Recognition of an Arthrobacter acylphosphatase by an antibody Fv

Target, acylphosphatase from an unclassified Arthrobacter: MAGHDGSASDSVRLDARVFGVVQGVGFRFWTMGKAEELGLTGEVKNLDDGSVAVVAEGPEPQVRDLLDWLNSGRTPGRVERVDNELSAAEGRFRGFNAR

Starting Fv: VH: EVQLQQSGPELVKPGASVKMSCKASGYTFTLYIIHWVKQKPGQGLEWIGYILPSNDYTKYNEKFKGKATLTSDKSSSTAYMELSSLTSEDSAVYYCARHDDDEYWGQGTLVTVSA VL: DIVMTQSPATLSVTPGDRVSLSCRASQSISYFLHWYRQKSHESPRLLIKYISERESGIPSRFSGSGSGSDFTLSINSVEPEDVGVYYCQNIYRFRFTFGSGTKLEIK

In silico complex, binder last:
Amino acid sequence: MAGHDGSASDSVRLDARVFGVVQGVGFRFWTMGKAEELGLTGEVKNLDDGSVAVVAEGPEPQVRDLLDWLNSGRTPGRVERVDNELSAAEGRFRGFNAR
Amino acid sequence: EVQLQQSGPELVKPGASVKMSCKASGYTFTLYIIHWVKQKPGQGLEWIGYILPSNDYTKYNEKFKGKATLTSDKSSSTAYMELSSLTSEDSAVYYCARHDDDEYWGQGTLVTVSA
Amino acid sequence: DIVMTQSPATLSVTPGDRVSLSCRASQSISYFLHWYRQKSHESPRLLIKYISERESGIPSRFSGSGSGSDFTLSINSVEPEDVGVYYCQNIYRFRFTFGSGTKLEIK
């Protein structure tokens, strides 16, 4: 089930910041793939300090699965820390994009 | 400077197993996913699966589950693929590749299955 | 699963010709499409990533276009060293499927 088919009031938003060796290793590609698998909308972006920002919206179980995956050791690179916050979804994304 | 050096050709009998290697150099082995690709003579490319060497996490094309097994050895920076229960359909060149922001391929390992 | 269909299967041309190679996905793969060339007895070589991003060292005569499920590799003036088999590759959602290939030959 795709997360963007649900009610915005039932959806959550993950704002995550991923630190480590996470740029230049395929990390954004794999994050997009995982988010699409889970039916989530949002985006993944390389930041100037070498970290990666991940925003994901959808049903809370799938959003938490993405967060778990970011911490799982199943990503390319080396994830050292994931700072994150969950909030109510804003409903502003139409897919999952890399920037 | 980045290189993926694959083991030499194999001539094997039906029913046997074969294990080939892909030695990486010029980069930090554990940071990058290694893919394996099959190419039968005169045919196209077929993705087998990938491995993440940091913890040996793997994912396989469903067609190759039970046929191919991917492993790695961090201390030698080497990825391995084992093919089991060989038949003539397994005769092919097998490539390892690093597919990320950049693209690197090994030179291929020819496997010939012959009675 | 996503099927990648390439056409034509074989293309015989004269040096200097402009050519277009077609790749069609059975469903949308967004922009997750790469192009490779494989010369005889060599490993595949990435030419273009994400539809249109030319790899370092690839001549400007190669370009890619398309979106969603229809993609084209163009060579605006074919040279003899361009002989080989060209593959498109879908990389969407960890489904790394190659097209059937287009063989480019020089007359």

The structures and outcomes that follow are computed predictions, plausible but untested by experiment.

Step 1. L:R93H + L:F96M alters CDR-L3 (H: and L: mark the heavy and light chains, target residues have no prefix, and each chain is numbered sequentially). L:Arg93 lies against Glu36, forming a salt bridge with it and a hydrogen bond to its backbone, while L:Phe96 rests on Phe29 and Trp30. The pair is predicted to diminish binding sharply relative to the starting design. The variant has no reliable placement on the target. Losing the charge pair, the aromatic contact or both could be responsible.

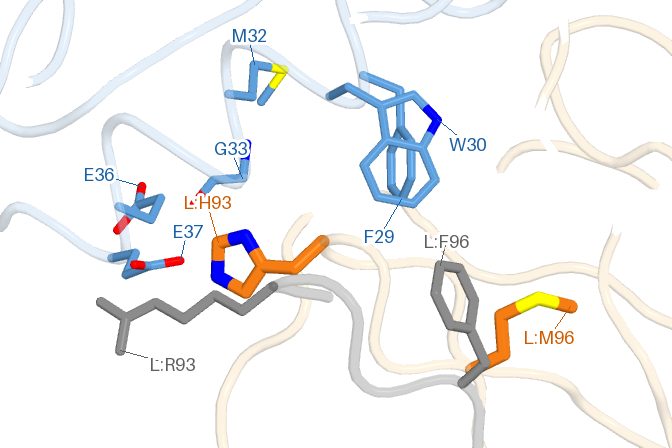
L:R93H + L:F96M is overlaid on the earlier pose near Phe29, Trp30 and Glu36, with old side chains gray, new ones orange and target residues blue. Only one of the repeated predictions is pictured each time, with dashes for its possible hydrogen bonds; the description keeps to bonds found in a majority of the models.

Step 2. L:F32Y adds a hydroxyl to a CDR-L1 ring that touches Phe29 and Met32 on a target helix. The modelled interface deteriorates greatly, and the starting design remains the running best. No dependable binding geometry emerges, so the contacts cannot explain why this small addition is so costly in this background.

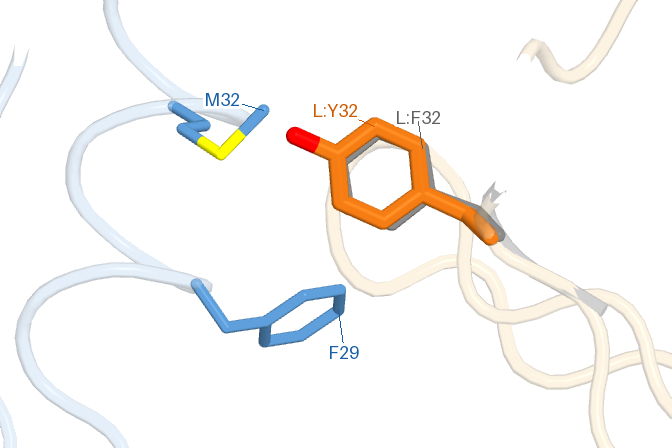
L:F32Y is overlaid on the earlier pose beside Phe29 and Met32.

Step 3. H:I33L + H:L52V reshapes two aliphatic side chains. H:Ile33 in CDR-H1 contacts Trp30 and Pro76, and H:Leu52 in CDR-H2 leans on Arg74. The variant is a far poorer predicted binder, and its position on the target is uncertain. Both substitutions preserve hydrophobicity, which suggests that shape matters at one or both sites.

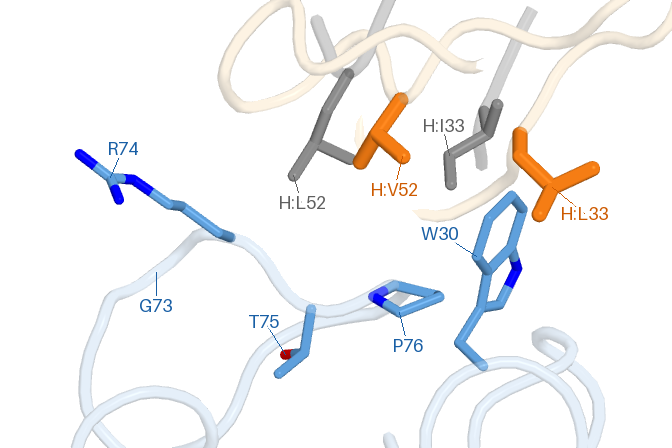
H:I33L + H:L52V is shown with Trp30, Arg74 and Pro76.

Step 4. H:I33Y puts a phenol ring in place of the isoleucine that touches Trp30 and Pro76. The substitution is predicted to boost binding and is carried forward in the new running best. H:Tyr33 keeps both contacts and adds a hydrogen bond to the backbone of Arg74, probably helping by gripping the helix and the neighbouring loop together. Elsewhere, H:Leu31 reaches Val25, H:His35 meets Trp30 and H:Tyr32 settles against Gly24, while H:Asp101 gives up its contact and hydrogen bond with that glycine.

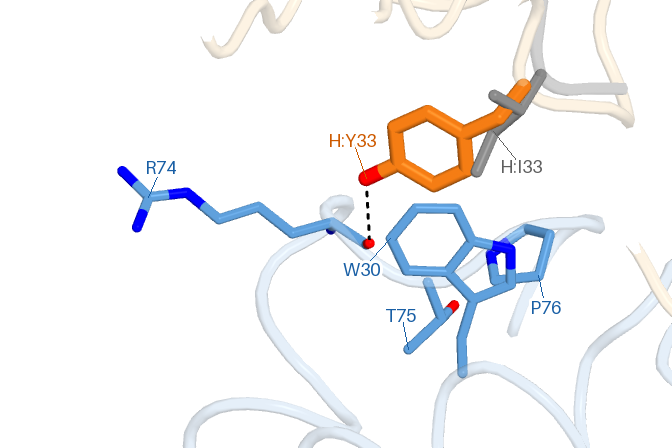
H:I33Y is shown with Trp30, Arg74, Thr75 and Pro76.

Step 5. H:Y33W enlarges the new tyrosine, which spans Trp30 and Pro76 and bonds to the Arg74 backbone. Against the running best, the modelled interface deteriorates severely. Tryptophan still touches Trp30 and Pro76, but the hydrogen bond is gone. An aromatic surface alone seems insufficient, and the bulkier indole may also fit less comfortably.

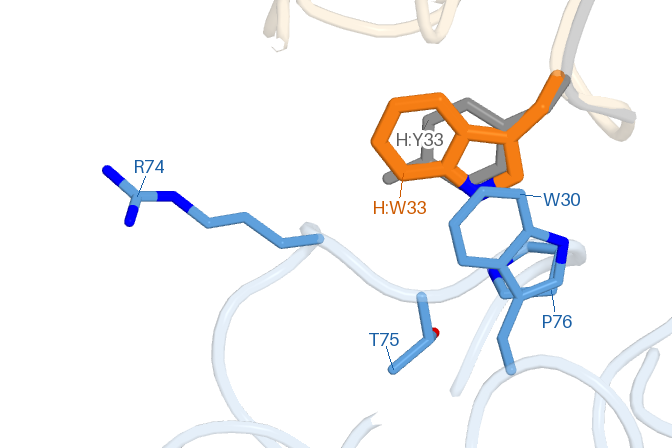
H:Y33W appears beside Trp30, Arg74 and Pro76.

Step 6. H:Y50K exchanges a CDR-H2 tyrosine lying against Trp30 for a flexible, positively charged residue. This is predicted to diminish binding greatly, and the variant cannot be placed with confidence. Lysine can pair with aromatic rings, but here it probably replaces the broad tyrosine face poorly and brings a charge that is costly to shield from water.

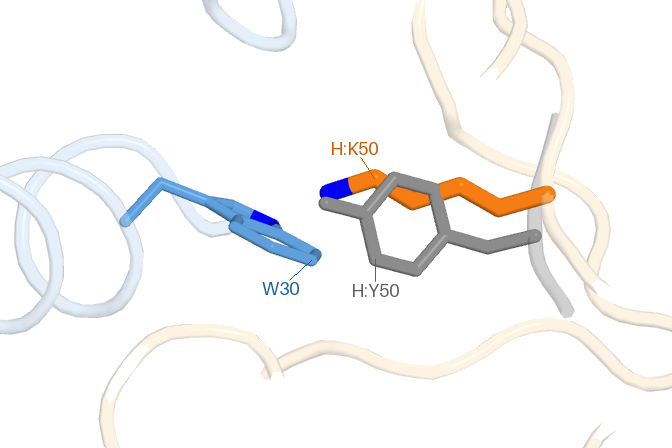
H:Y50K is drawn with Trp30.

Step 7. L:Y92W enlarges a CDR-L3 ring that only grazes Glu36 in the running best. Predicted binding is essentially unchanged, and the tyrosine stays. Tryptophan makes the same marginal contact, so neither ring seems engaged enough for the difference between them to matter.

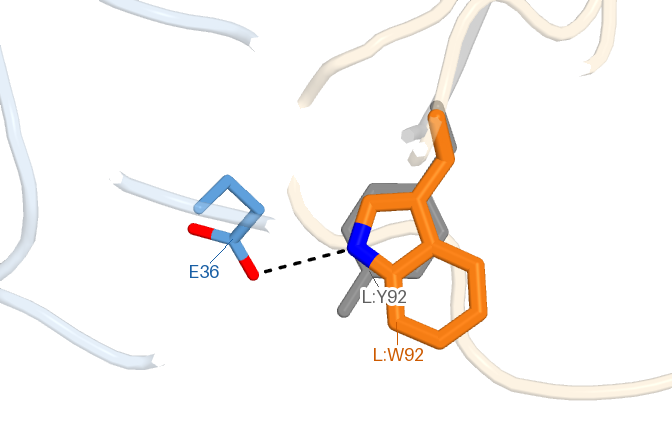
L:Y92W is drawn with Glu36.

Step 8. H:L52I moves the branch point of the side chain that leans on Arg74. The result is a much poorer predicted binder. Isoleucine still touches Arg74, and new contacts appear between H:Leu31 and Val21, H:Tyr33 and Thr75, and L:Tyr50 and Phe29. These do not explain the loss. One possibility is that branching next to the backbone suits this part of CDR-H2 badly, which would also fit the valine in step 3.

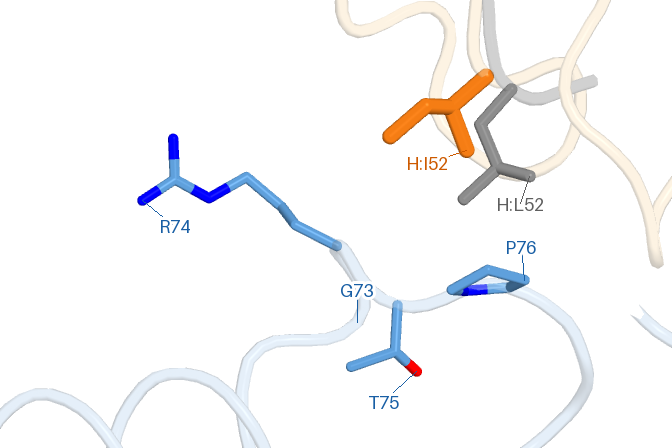
H:L52I appears beside the target loop from Gly73 to Pro76.

Step 9. H:Y57K replaces another CDR-H2 neighbour of Arg74, a tyrosine resting against it. The modelled interface deteriorates markedly. Lysine maintains the contact but sets its positive charge near that of the arginine. Repulsion is the likely penalty, whereas a neutral, electron-rich ring is a natural partner for a guanidinium group.

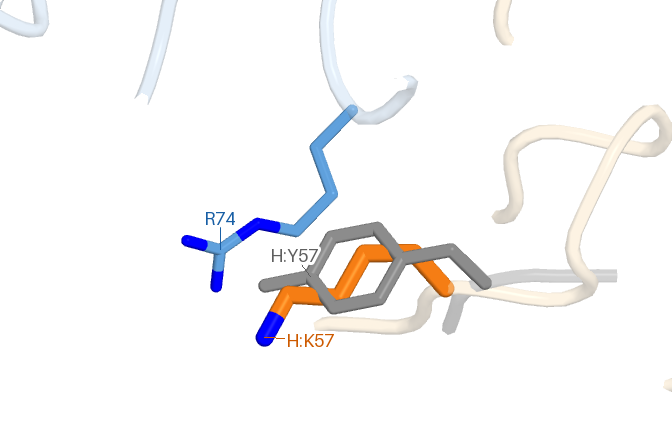
H:Y57K is shown with Arg74.

Step 10. H:Y33T + H:N55S shortens two residues that hydrogen-bond to the target backbone: H:Tyr33 at Arg74, and H:Asn55 of CDR-H2 at Gly73. Together they are predicted to diminish binding steeply. H:Thr33 retains Trp30 but loses Pro76 and the hydrogen bond, and H:Ser55 merely brushes Gly73. H:His35 also parts from Trp30 and H:His99 from Phe29, although H:Leu31 gains Val21. The new side chains seem too short to hold the loop, but their shares of the loss cannot be separated.

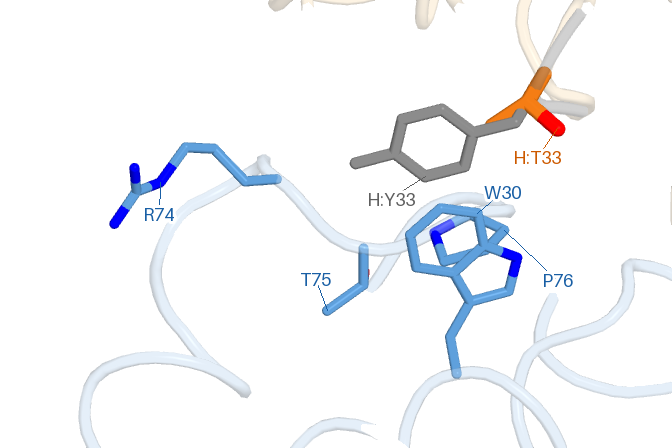
H:Y33T is shown with Trp30, Arg74 and Pro76.

Step 11. H:Y33W + H:L52I combines the substitutions of steps 5 and 8, at two positions that both engage Arg74. This variant is a far poorer predicted binder than the running best. Its arrangement on the target is too uncertain to yield contacts. Each substitution is unfavorable alone, and there is no sign that either compensates for the other.

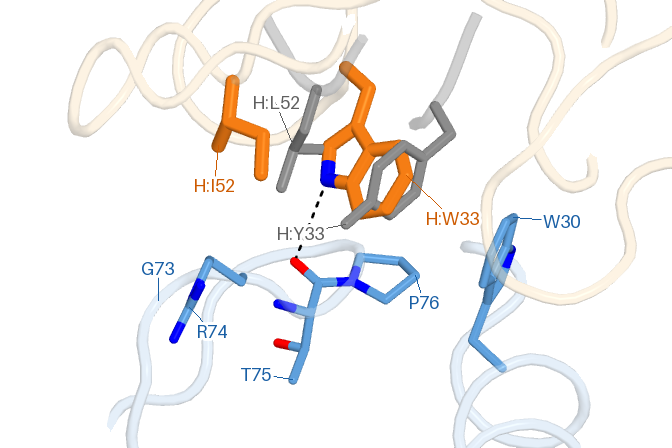
H:Y33W + H:L52I appears with Trp30 and the loop from Gly73 to Pro76.

Step 12. H:Y32I + H:Y50M removes two rings. H:Tyr32 covers Gly24 and Val25 and hydrogen-bonds to the Gly24 backbone, while H:Tyr50 adjoins Trp30. The modelled interface deteriorates, though less drastically than in the preceding step. H:Ile32 keeps only Val25, H:Met50 still meets Trp30, and H:Leu31 picks up Val21 and Arg78. Releasing Gly24 is a plausible cost, but methionine may also be an inferior partner for Trp30.

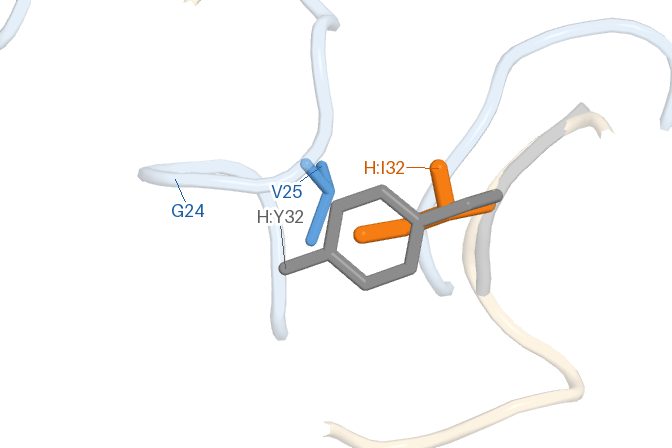
H:Y32I is drawn with Gly24 and Val25.

Step 13. H:Y33L puts an aliphatic residue where tyrosine links Trp30, Pro76 and the Arg74 backbone. It is predicted to diminish binding severely, leaving no trustworthy model of the complex. Leucine has neither ring nor hydroxyl. Taken with the other residues tried here, this suggests that the site rewards a flat side chain with a hydrogen-bond donor at its tip.

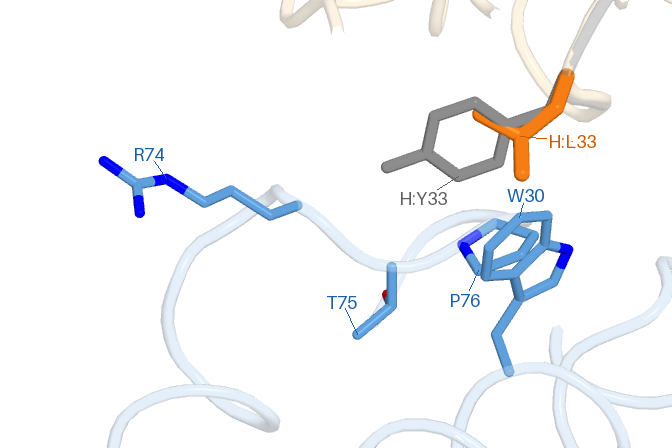
H:Y33L appears beside Trp30, Arg74 and Pro76.

Step 14. H:L31S + L:F94D makes two hydrophobic positions polar. H:Leu31 touches Val25 and Gly77 and shares a backbone-to-backbone hydrogen bond with the latter, while L:Phe94 in CDR-L3 lies across Trp30, Gly33 and Lys34. The pair gives a much poorer predicted binder. H:Ser31 keeps Val25 and the hydrogen bond but no longer presses against Gly77. L:Asp94 scarcely reaches Trp30, and L:Tyr50 gains Phe29. Reduced nonpolar coverage at either substituted site probably contributes.

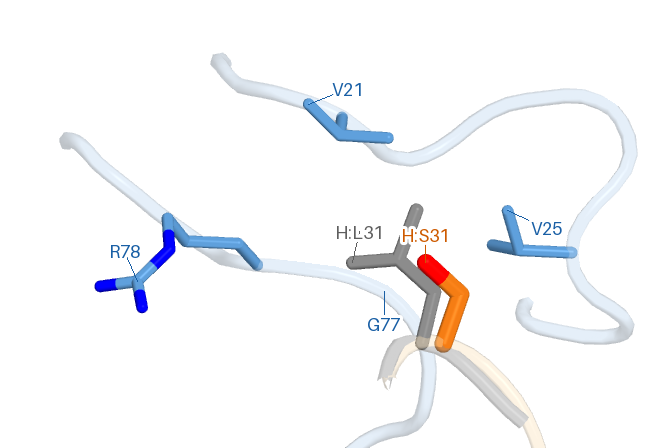
H:L31S is shown with Val21, Val25, Gly77 and Arg78.

Step 15. L:R93L removes the charge from a residue that touches Glu37 in the running best. Predicted binding holds about level, and the arginine is retained. Leucine contacts both Glu36 and Glu37. The salt bridge of the starting design is already absent in this background, which may be why the charge is dispensable.

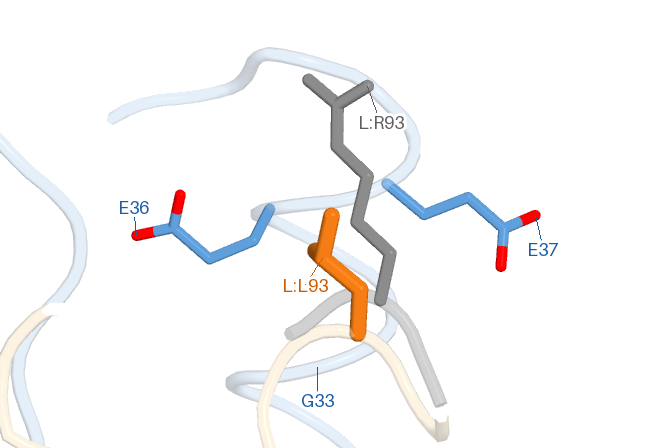
L:R93L is drawn with Gly33, Glu36 and Glu37.

Step 16. L:F32Y + L:F94M changes two phenylalanines facing the target helix. L:Phe32 now touches Met32 and Glu36, and L:Phe94 covers Trp30, Gly33 and Lys34. The modelled interface improves greatly, and both substitutions enter the running best. L:Tyr32 keeps its contacts and adds hydrogen bonds to Glu36 and to the backbone of the target's Phe96, on a strand. L:Met94 covers the same residues as its predecessor, and L:Arg93 regains Glu36. The new hydrogen bonds are an attractive explanation, yet L:F32Y alone is strongly unfavorable in step 2. Flexible L:Met94, the earlier arrival of H:Tyr33, or both may let the hydroxyl find its partners, so neither new substitution can take sole credit.

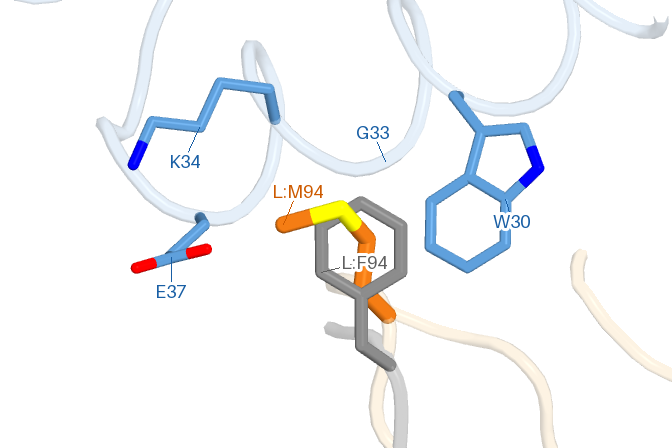
L:F94M is shown with Trp30, Gly33, Lys34 and Glu37.

The overall best design carries H:I33Y + L:F32Y + L:F94M. It is a far better predicted binder than the start, with a confidently modelled interface.

Final Fv: VH: EVQLQQSGPELVKPGASVKMSCKASGYTFTLYYIHWVKQKPGQGLEWIGYILPSNDYTKYNEKFKGKATLTSDKSSSTAYMELSSLTSEDSAVYYCARHDDDEYWGQGTLVTVSA VL: DIVMTQSPATLSVTPGDRVSLSCRASQSISYYLHWYRQKSHESPRLLIKYISERESGIPSRFSGSGSGSDFTLSINSVEPEDVGVYYCQNIYRMRFTFGSGTKLEIK

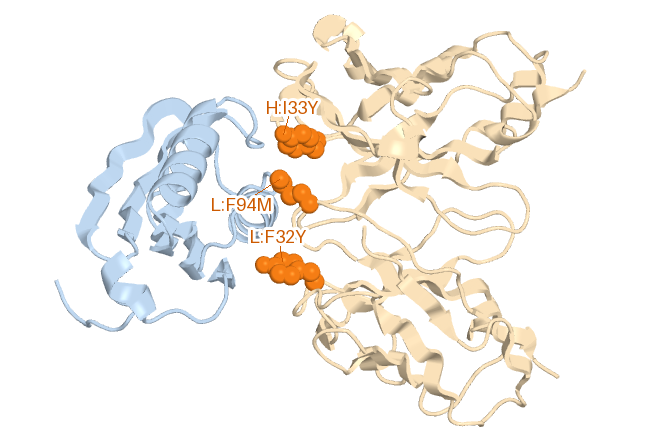
The whole final complex shows the target in pale blue and the binder in pale orange, with side chains that differ from the start as orange spheres.

The predictions favor a binder that covers the target helix with aromatic and other nonpolar side chains and fastens the surrounding backbone with hydrogen bonds. Trp30 is central, met by H:Tyr33, H:His35, H:Tyr50, L:Met94 and L:Phe96, while H:His99, L:Ile91 and L:Phe96 meet Phe29. Tyrosine is the preferred residue at H:33, where it also reaches the Arg74 backbone. Around that arginine, the models favor leucine at H:52 and a neutral ring at H:57. They also support keeping H:Leu31, H:Tyr32 and H:Asn55, which bond to loop glycines, although that evidence comes only from paired substitutions. On the light chain, L:Tyr32 is favored in the company of L:Met94 and H:Tyr33, while L:92 tolerates tryptophan and L:93 leucine.

The predictions argue against lysine at H:50 or H:57, branching next to the backbone at H:52, and trading H:Tyr33 for a larger ring or a shorter side chain. Making H:31 and L:94 both small and polar is likewise disfavored. Even a conservative substitution needs judging in its own background, since close shape and well-placed hydrogen bonds appear to matter more here than added contacts.